The target is a putative bacterial CheA signal transduction histidine kinase, possibly just one domain of it.

Target sequence: MGARSDLDSTFDYEIVDEFLEHYSMMVDSMDIMIIDLSKPNMYEQSIDELFRVFHNIKSASSYLKISQMAKLAAFVEDALENIRTNHSSANEETINWLLEISDMFNAWKNDLTLDKELSRIKFSLLKLPDLENN

Starting nanobody, numbered sequentially along the chain: QVQLVESGGGLVQAEGSLRLSCLVSGDVFEEASLGWYRQAPGKQREFVARINSEGKIVYADSVRGRFTISKDNSKKTLYLQMGSLQPEDTAVYYCRLSNEEPYWGQGTQVTVSS

Predicted complex (target, then binder):
Amino acid sequence: MGARSDLDSTFDYEIVDEFLEHYSMMVDSMDIMIIDLSKPNMYEQSIDELFRVFHNIKSASSYLKISQMAKLAAFVEDALENIRTNHSSANEETINWLLEISDMFNAWKNDLTLDKELSRIKFSLLKLPDLENN
Amino acid sequence: QVQLVESGGGLVQAEGSLRLSCLVSGDVFEEASLGWYRQAPGKQREFVARINSEGKIVYADSVRGRFTISKDNSKKTLYLQMGSLQPEDTAVYYCRLSNEEPYWGQGTQVTVSS
């Protein structure tokens, strides 16, 4: 029925609890890291931290068979890899796209917390913005 | 069609307060992420504050503690309460709404005199 109940029926409760704790912490810190991408002196640290966040979400959600979450995390991870070697800051469109990504992961946090069906991925998130700095 | 109309800008002395409003037309208000950006003359537009559909709020460091973002779903209005205003807050303030696509308002001028 709900997403948390589905996980609990397949995996140890302790494993699911540990996942949700770590997931919530990562999601709660996303927006600050994203905004820091616009600051040249914070960019390198912040994009590395974001890469690790989405990498960890991808790995954990894959293990728990949360395929929507794993696929989106992988998509974002690939985008961040392309960005982090080519730019000293993120443009406005990249920042806004990542904030919308953060909203999706936050919605899934709330769905899991409330034992609701996982929210559907917004179609617009699957279209990368123009990543080039002007 | 989604339209955003900002109001509440004006001239204010340093340490003063202003409240900006952004009225949103259309049925997307409650599900959208809503935010304020600002652009000073000769500078890039910068993030000020954002509130998502779940009520999560983020502020830029430069405004945390002085500005408060809020929304009223029944009035389809986003607010920015600005306190302890400084000349550096002088800018055009833009409302932004994001659901499937981003929408921007025309902007409202805030001028803080010393």

All structures here are computed, so every effect on binding is a prediction rather than a measurement.

## Mutant 1: K56→R + V58→I + S98→A

Each mutant is built on the best design so far, the reference, which for now is the starting nanobody. In CDR2, K56 forms a salt bridge with target D31 and rests on N106, while V58 lies against target D31 and I35. In CDR3, S98 hydrogen-bonds to target E100.

With K56→R + V58→I + S98→A, predicted binding improves greatly, and this becomes the reference.

R56 keeps both of lysine's partners and adds a salt bridge to target D103, I58 meets target D31 and L99, and A98 has no steady contact. The pose shifts, and binder R50 loses its hold on target L99, as does binder E54 on target N110. Arginine's broad charged tip plausibly suits a site between two aspartates, though no edit can take the credit alone.

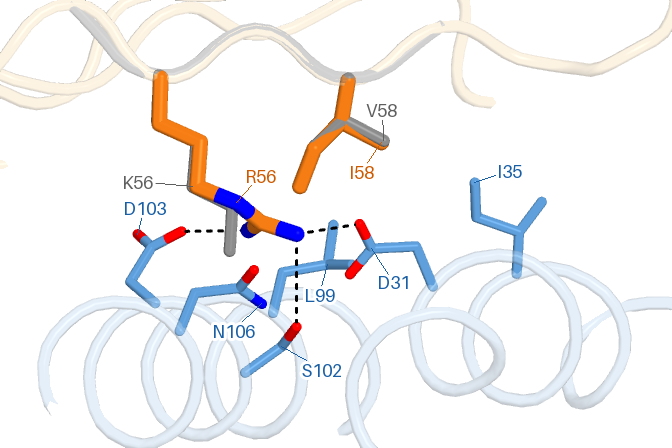
K56→R and V58→I near target D31, L99 and D103, with the old binder laid onto the new pose, old side chains gray, new ones orange and target residues blue. Dashes in these pictures mark polar contacts in a single prediction; the text goes by what most predictions agree on, which may be fewer bonds.

## Mutant 2: I58→D

I58→D puts a negative charge in place of the isoleucine lying against target D31 and L99. This mutant's predicted affinity is far lower than the reference's.

No reliable pose emerges. Aspartate probably offers the leucine too little nonpolar surface while repelling target D31.

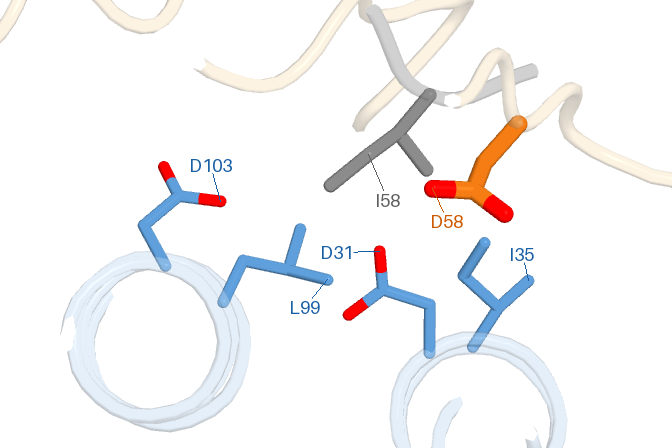
I58→D beside target D31, I35, L99 and D103.

## Mutant 3: R50→A + I58→F + R96→L

Binder R50 pairs with target D103, I58 touches target D31 and L99, and R96 leans on target N96. Versus the reference, R50→A + I58→F + R96→L is predicted to be a much weaker binder.

The complex cannot be modeled with confidence. Removing two positive charges from an acidic interface could be responsible, as could crowding by the phenylalanine.

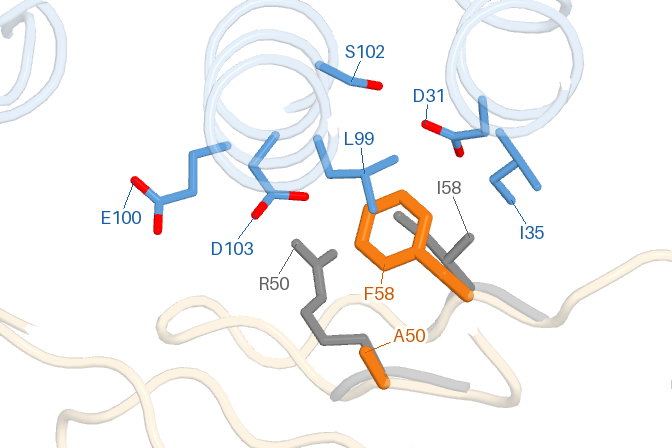
I58→F and R50→A near target D31, L99 and D103, with the mutant laid onto the reference pose.

## Mutant 4: R96→Y

R96→Y replaces the CDR3 arginine whose only steady contact is packing against target N96. Introducing it is expected to raise binding, and the edit is carried forward.

Y96 both packs against that asparagine and hydrogen-bonds to it. Elsewhere, binder S33 gains a hydrogen bond to target E100, while binder R45 loses its salt bridge to target E92. A fairly rigid ring with a polar tip may fit this spot better than a flexible arginine.

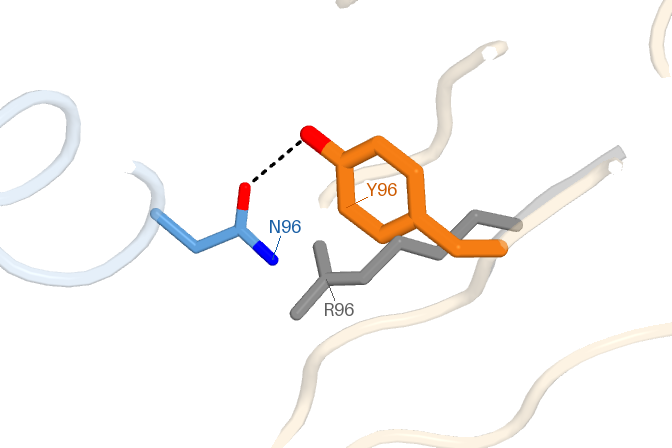
R96→Y beside target N96.

## Mutant 5: R50→L + R56→Y + Y96→Q

In the reference, R50 bonds to the backbone of target L99 and pairs with D103. R56 bridges target D31 and D103 while touching N106, and Y96 holds target N96. If R50→L + R56→Y + Y96→Q were made, the prediction is that binding would be badly compromised.

No trustworthy pose is found. Losing both arginines that meet the target's aspartates is a likely cause, although the tyrosine's removal may contribute.

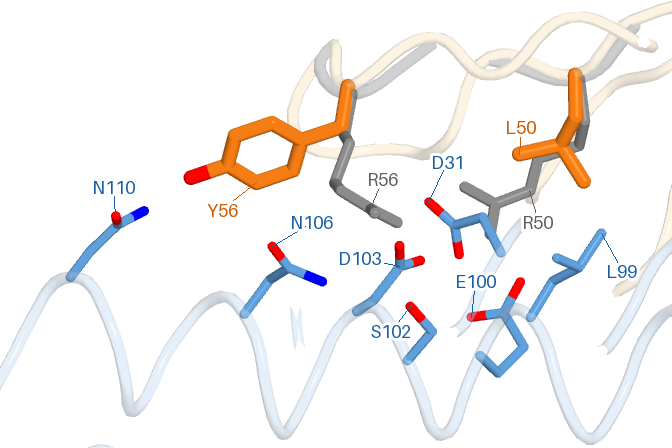
R56→Y and R50→L near target D31, L99 and D103, with the mutant laid onto the reference pose.

## Mutant 6: E31→D + Y96→R + A98→S

Binder E31, in CDR1, and A98 have no steady partners, while Y96 packs and bonds with target N96. In the E31→D + Y96→R + A98→S mutant, computed recognition of the target is far poorer than in the reference.

Binder D31 stays out of contact and S98 only grazes target E100. R96, however, keeps both interactions with target N96 and adds a salt bridge to E93, and binder R45 regains target E92. These contacts do not explain the drop. They do suggest that tyrosine's earlier advantage involves more than a hydrogen bond, which arginine can make too.

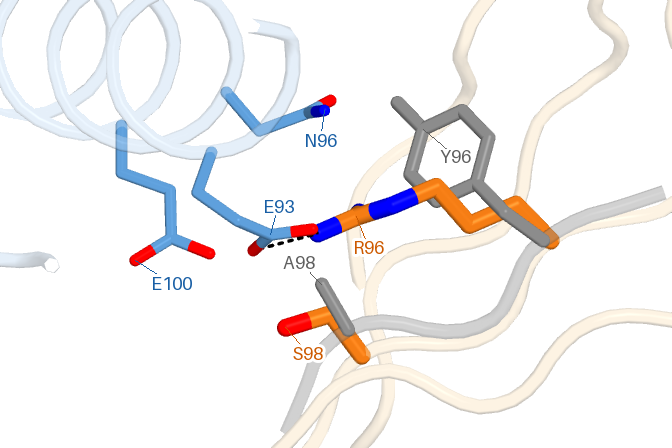
Y96→R and A98→S near target E93, N96 and E100.

## Mutant 7: E100→D

The binder's own E100, in CDR3, has no lasting contact with the target. With E100→D, predicted binding holds about steady, and the reference stays.

The aspartate finds no partner either, so shortening this side chain probably changes little at the interface.

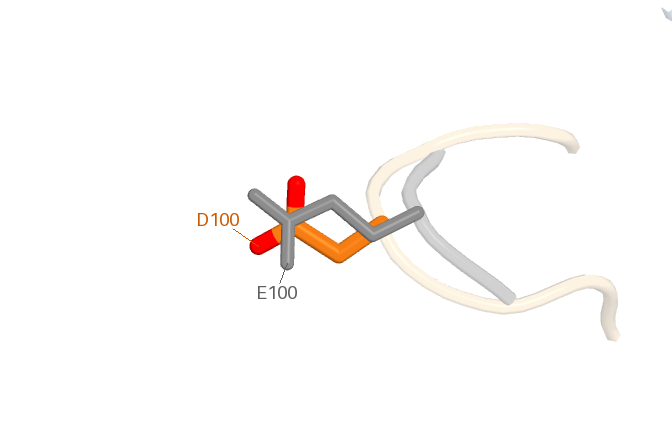
E100→D on the binder, with no target residue close enough to draw.

## Mutant 8: S33→D

S33→D changes the CDR1 serine that hydrogen-bonds to target E100. Compared with the reference, the mutant's modeled affinity is much lower.

D33 sits close to target E100 and D103, both negative like itself. Trading a hydrogen bond for repulsion likely outweighs the packing that binder R50 gains on target L99.

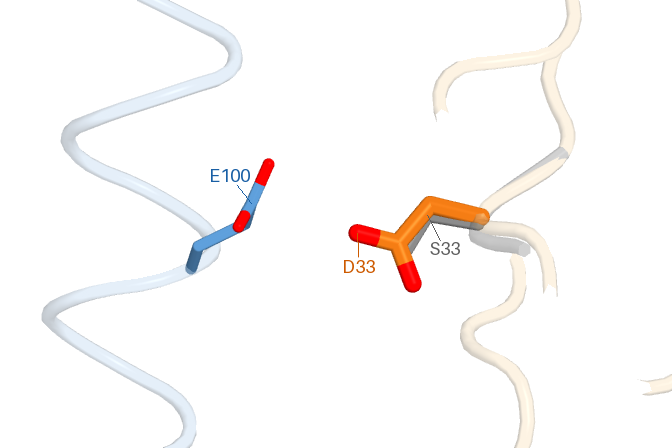
S33→D beside target E100.

## Mutant 9: R50→N

R50→N alters only the arginine that bonds to target L99's backbone and forms a salt bridge with D103. The mutant is predicted to be by far the weaker binder.

It has no dependable pose. Asparagine can hydrogen-bond, but it is short and neutral, so the position seems to need reach, charge or both. That also fits the mutants carrying alanine or leucine here.

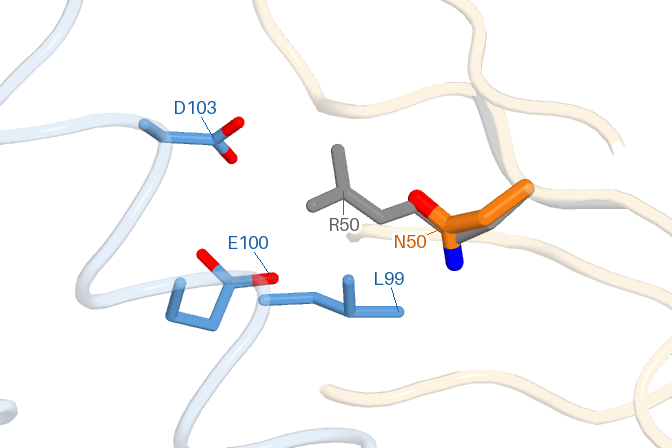
R50→N near target L99, E100 and D103, with the mutant laid onto the reference pose.

## Mutant 10: S33→W + I58→W + P102→N

Binder S33 bonds to target E100, I58 rests on target D31, and P102, in CDR3, lies against target E93. Introducing S33→W + I58→W + P102→N is expected to lower binding sharply.

The nanobody adopts a different pose. W33 now meets target D31, L99 and D103, W58 moves over to target N106, A107 and N110, and N102 only brushes target E92, I95 and N96. The two tryptophans may be too bulky for the previous arrangement, though their effects cannot be separated from the asparagine's.

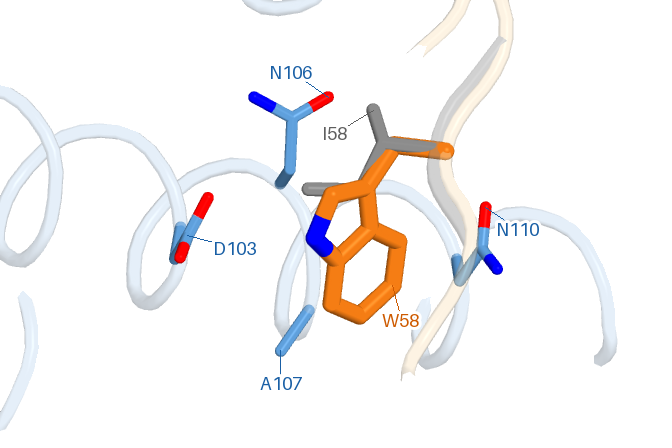
I58→W near target N106, A107 and N110, with the old binder laid onto the new pose.

## Mutant 11: Y59→L

Binder Y59, in CDR2, only skims target I35. If Y59→L were made, predicted binding would be essentially untouched, so the reference keeps its tyrosine.

Leucine makes the same glancing contact, suggesting that this position is peripheral.

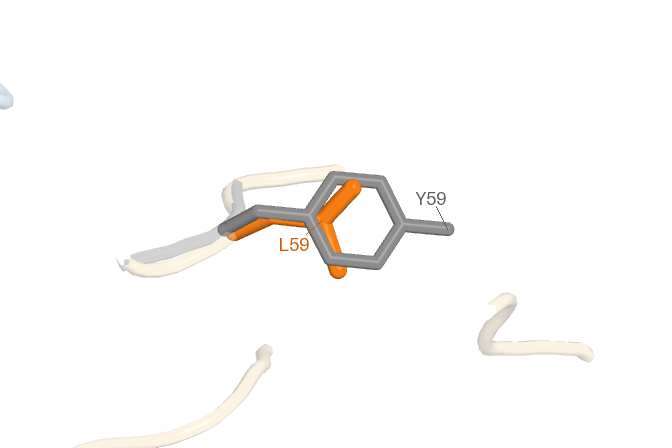
Y59→L, with no target residue near enough to show.

## Mutant 12: P102→Y

P102→Y swaps the proline resting on target E93 for an aromatic residue. Computed recognition of the target is about equal to the reference's, and the edit is not kept.

Y102 retains the contact with target E93 and extends to N96. There seems to be room for a ring, but little reward for the added surface.

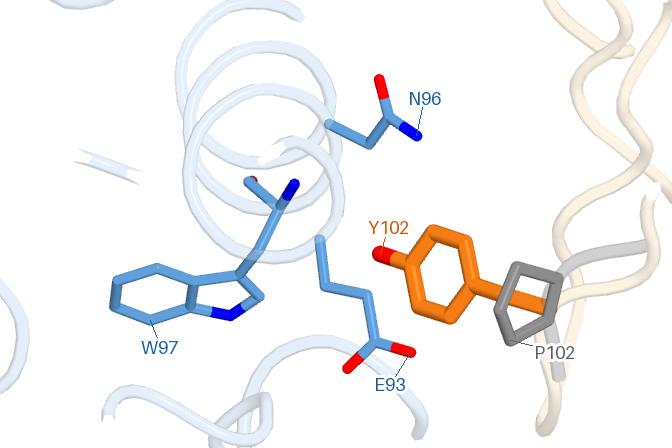
P102→Y near target E93, N96 and W97.

## Mutant 13: R56→N

Binder R56 spans target D31 and D103 and lies against N106. With R56→N, predicted binding worsens considerably.

N56 makes no stable contact at all. This single edit supports the idea that a long, positive side chain is needed to reach the aspartates.

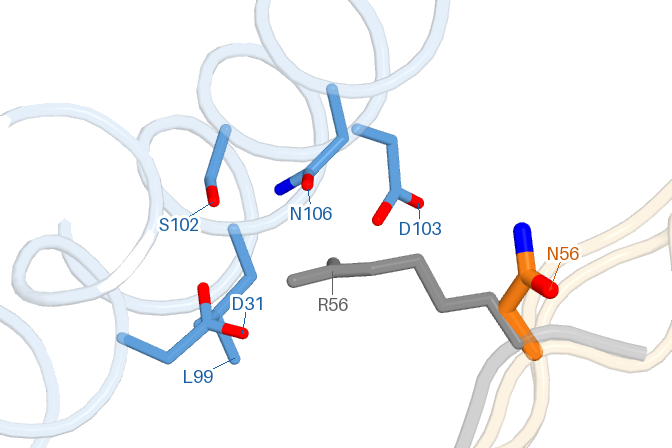
R56→N near target D31, D103 and N106.

## Mutant 14: P102→K

P102→K puts a positive charge where proline touches target E93. This mutant's expected affinity is lower than the reference's.

K102 hardly reaches the glutamate and forms no salt bridge. The flexible lysine apparently gives up proline's packing without replacing it, so a nearby opposite charge does not guarantee a pairing.

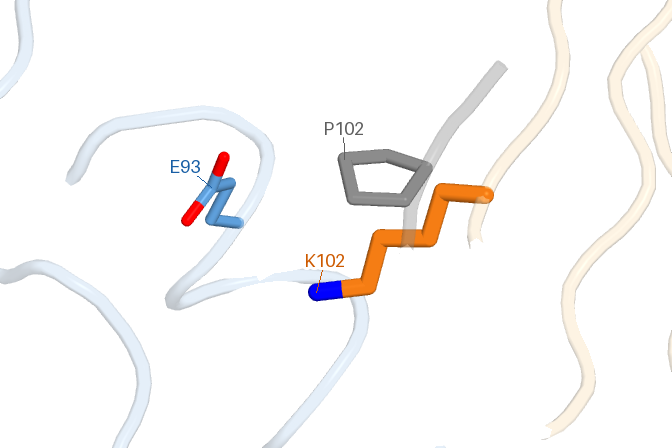
P102→K beside target E93.

## Mutant 15: R56→S + I58→V + Y96→L

Binder R56 engages target D31, D103 and N106, I58 touches target D31, and Y96 holds target N96. Versus the reference, R56→S + I58→V + Y96→L is modeled as a far weaker binder.

No convincing pose results. Given mutant 13, losing R56 could be enough, and leucine also cannot supply Y96's hydrogen bond. Valine is a less obvious suspect, since the starting design docks with it.

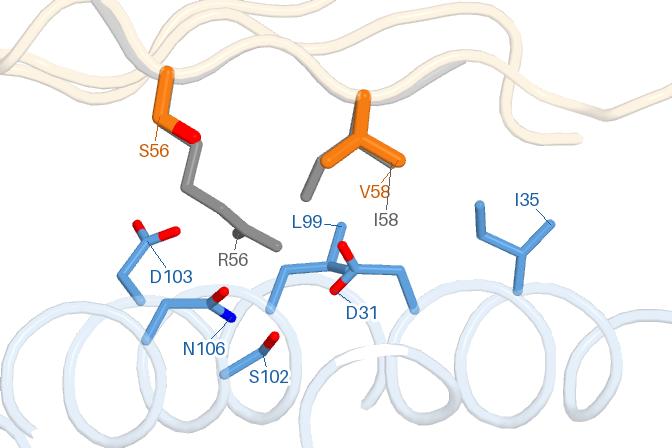
R56→S and I58→V near target D31, L99 and D103, with the mutant laid onto the reference pose.

## Mutant 16: P102→S

P102→S places a small polar residue where proline packs against target E93. Introducing it is predicted to raise binding, and the mutant becomes the reference.

S102 on the binder hydrogen-bonds to target E93. Its short side chain seems well placed to make a specific bond that neither tyrosine nor lysine forms.

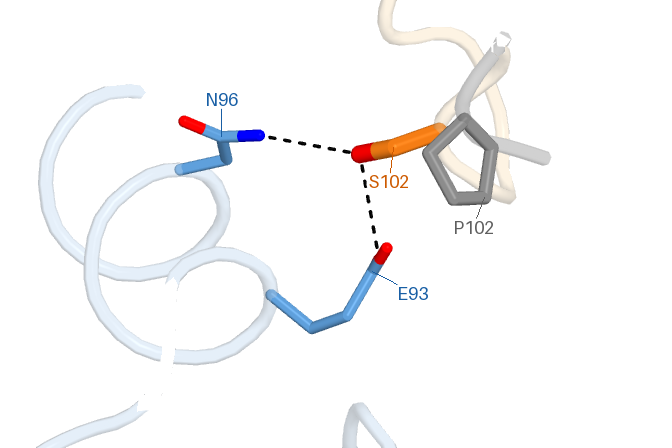
P102→S near target E93 and N96.

## What the target wants

The best design overall is mutant 16, carrying K56→R + V58→I + R96→Y + S98→A + P102→S. Its interface is modeled with confidence, and it is predicted to bind far better than the starting nanobody.

Final sequence: QVQLVESGGGLVQAEGSLRLSCLVSGDVFEEASLGWYRQAPGKQREFVARINSEGRIIYADSVRGRFTISKDNSKKTLYLQMGSLQPEDTAVYYCYLANEESYWGQGTQVTVSS

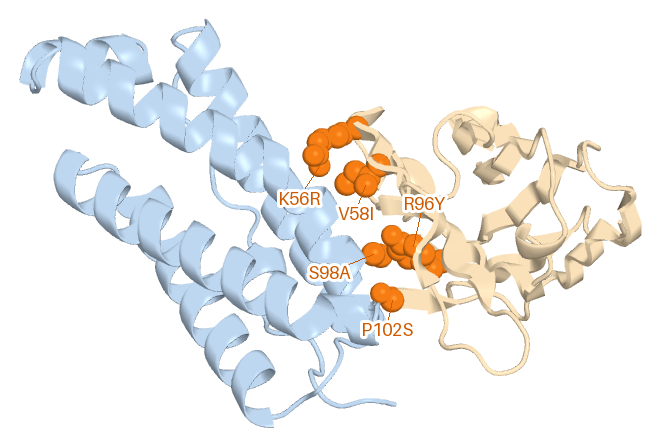
The whole final complex, with the target pale blue, the binder pale orange and side chains that differ from the start as orange spheres.

Against this acidic, helical surface, the predictions favor long, positive side chains at binder positions 50 and 56. In the final model, R50 pairs with target E100 and D103, and R56 with target D31 and D103. Binder N52 adds a hydrogen bond to that same D103. Position 58 suits a medium-sized hydrophobic residue such as isoleucine, which shares target L99 with framework F47.

Elsewhere, the predictions favor neutral hydrogen-bond donors: binder S33 for target E100, Y96 for target N96 and S102 for target E93. Framework Y37, R45 and W104 pack around target E92, with Y37 also bonding to target N96. Binder positions 59 and 100 tolerate the substitutions tried.

The predictions argue against acidic residues at binder positions 33 and 58, against shortening and neutralizing either key arginine and, less certainly, against bulky rings at 33 and 58. They also disfavor lysine at 102: even on this negative surface, positive charge appears to help only where it is placed to meet a partner.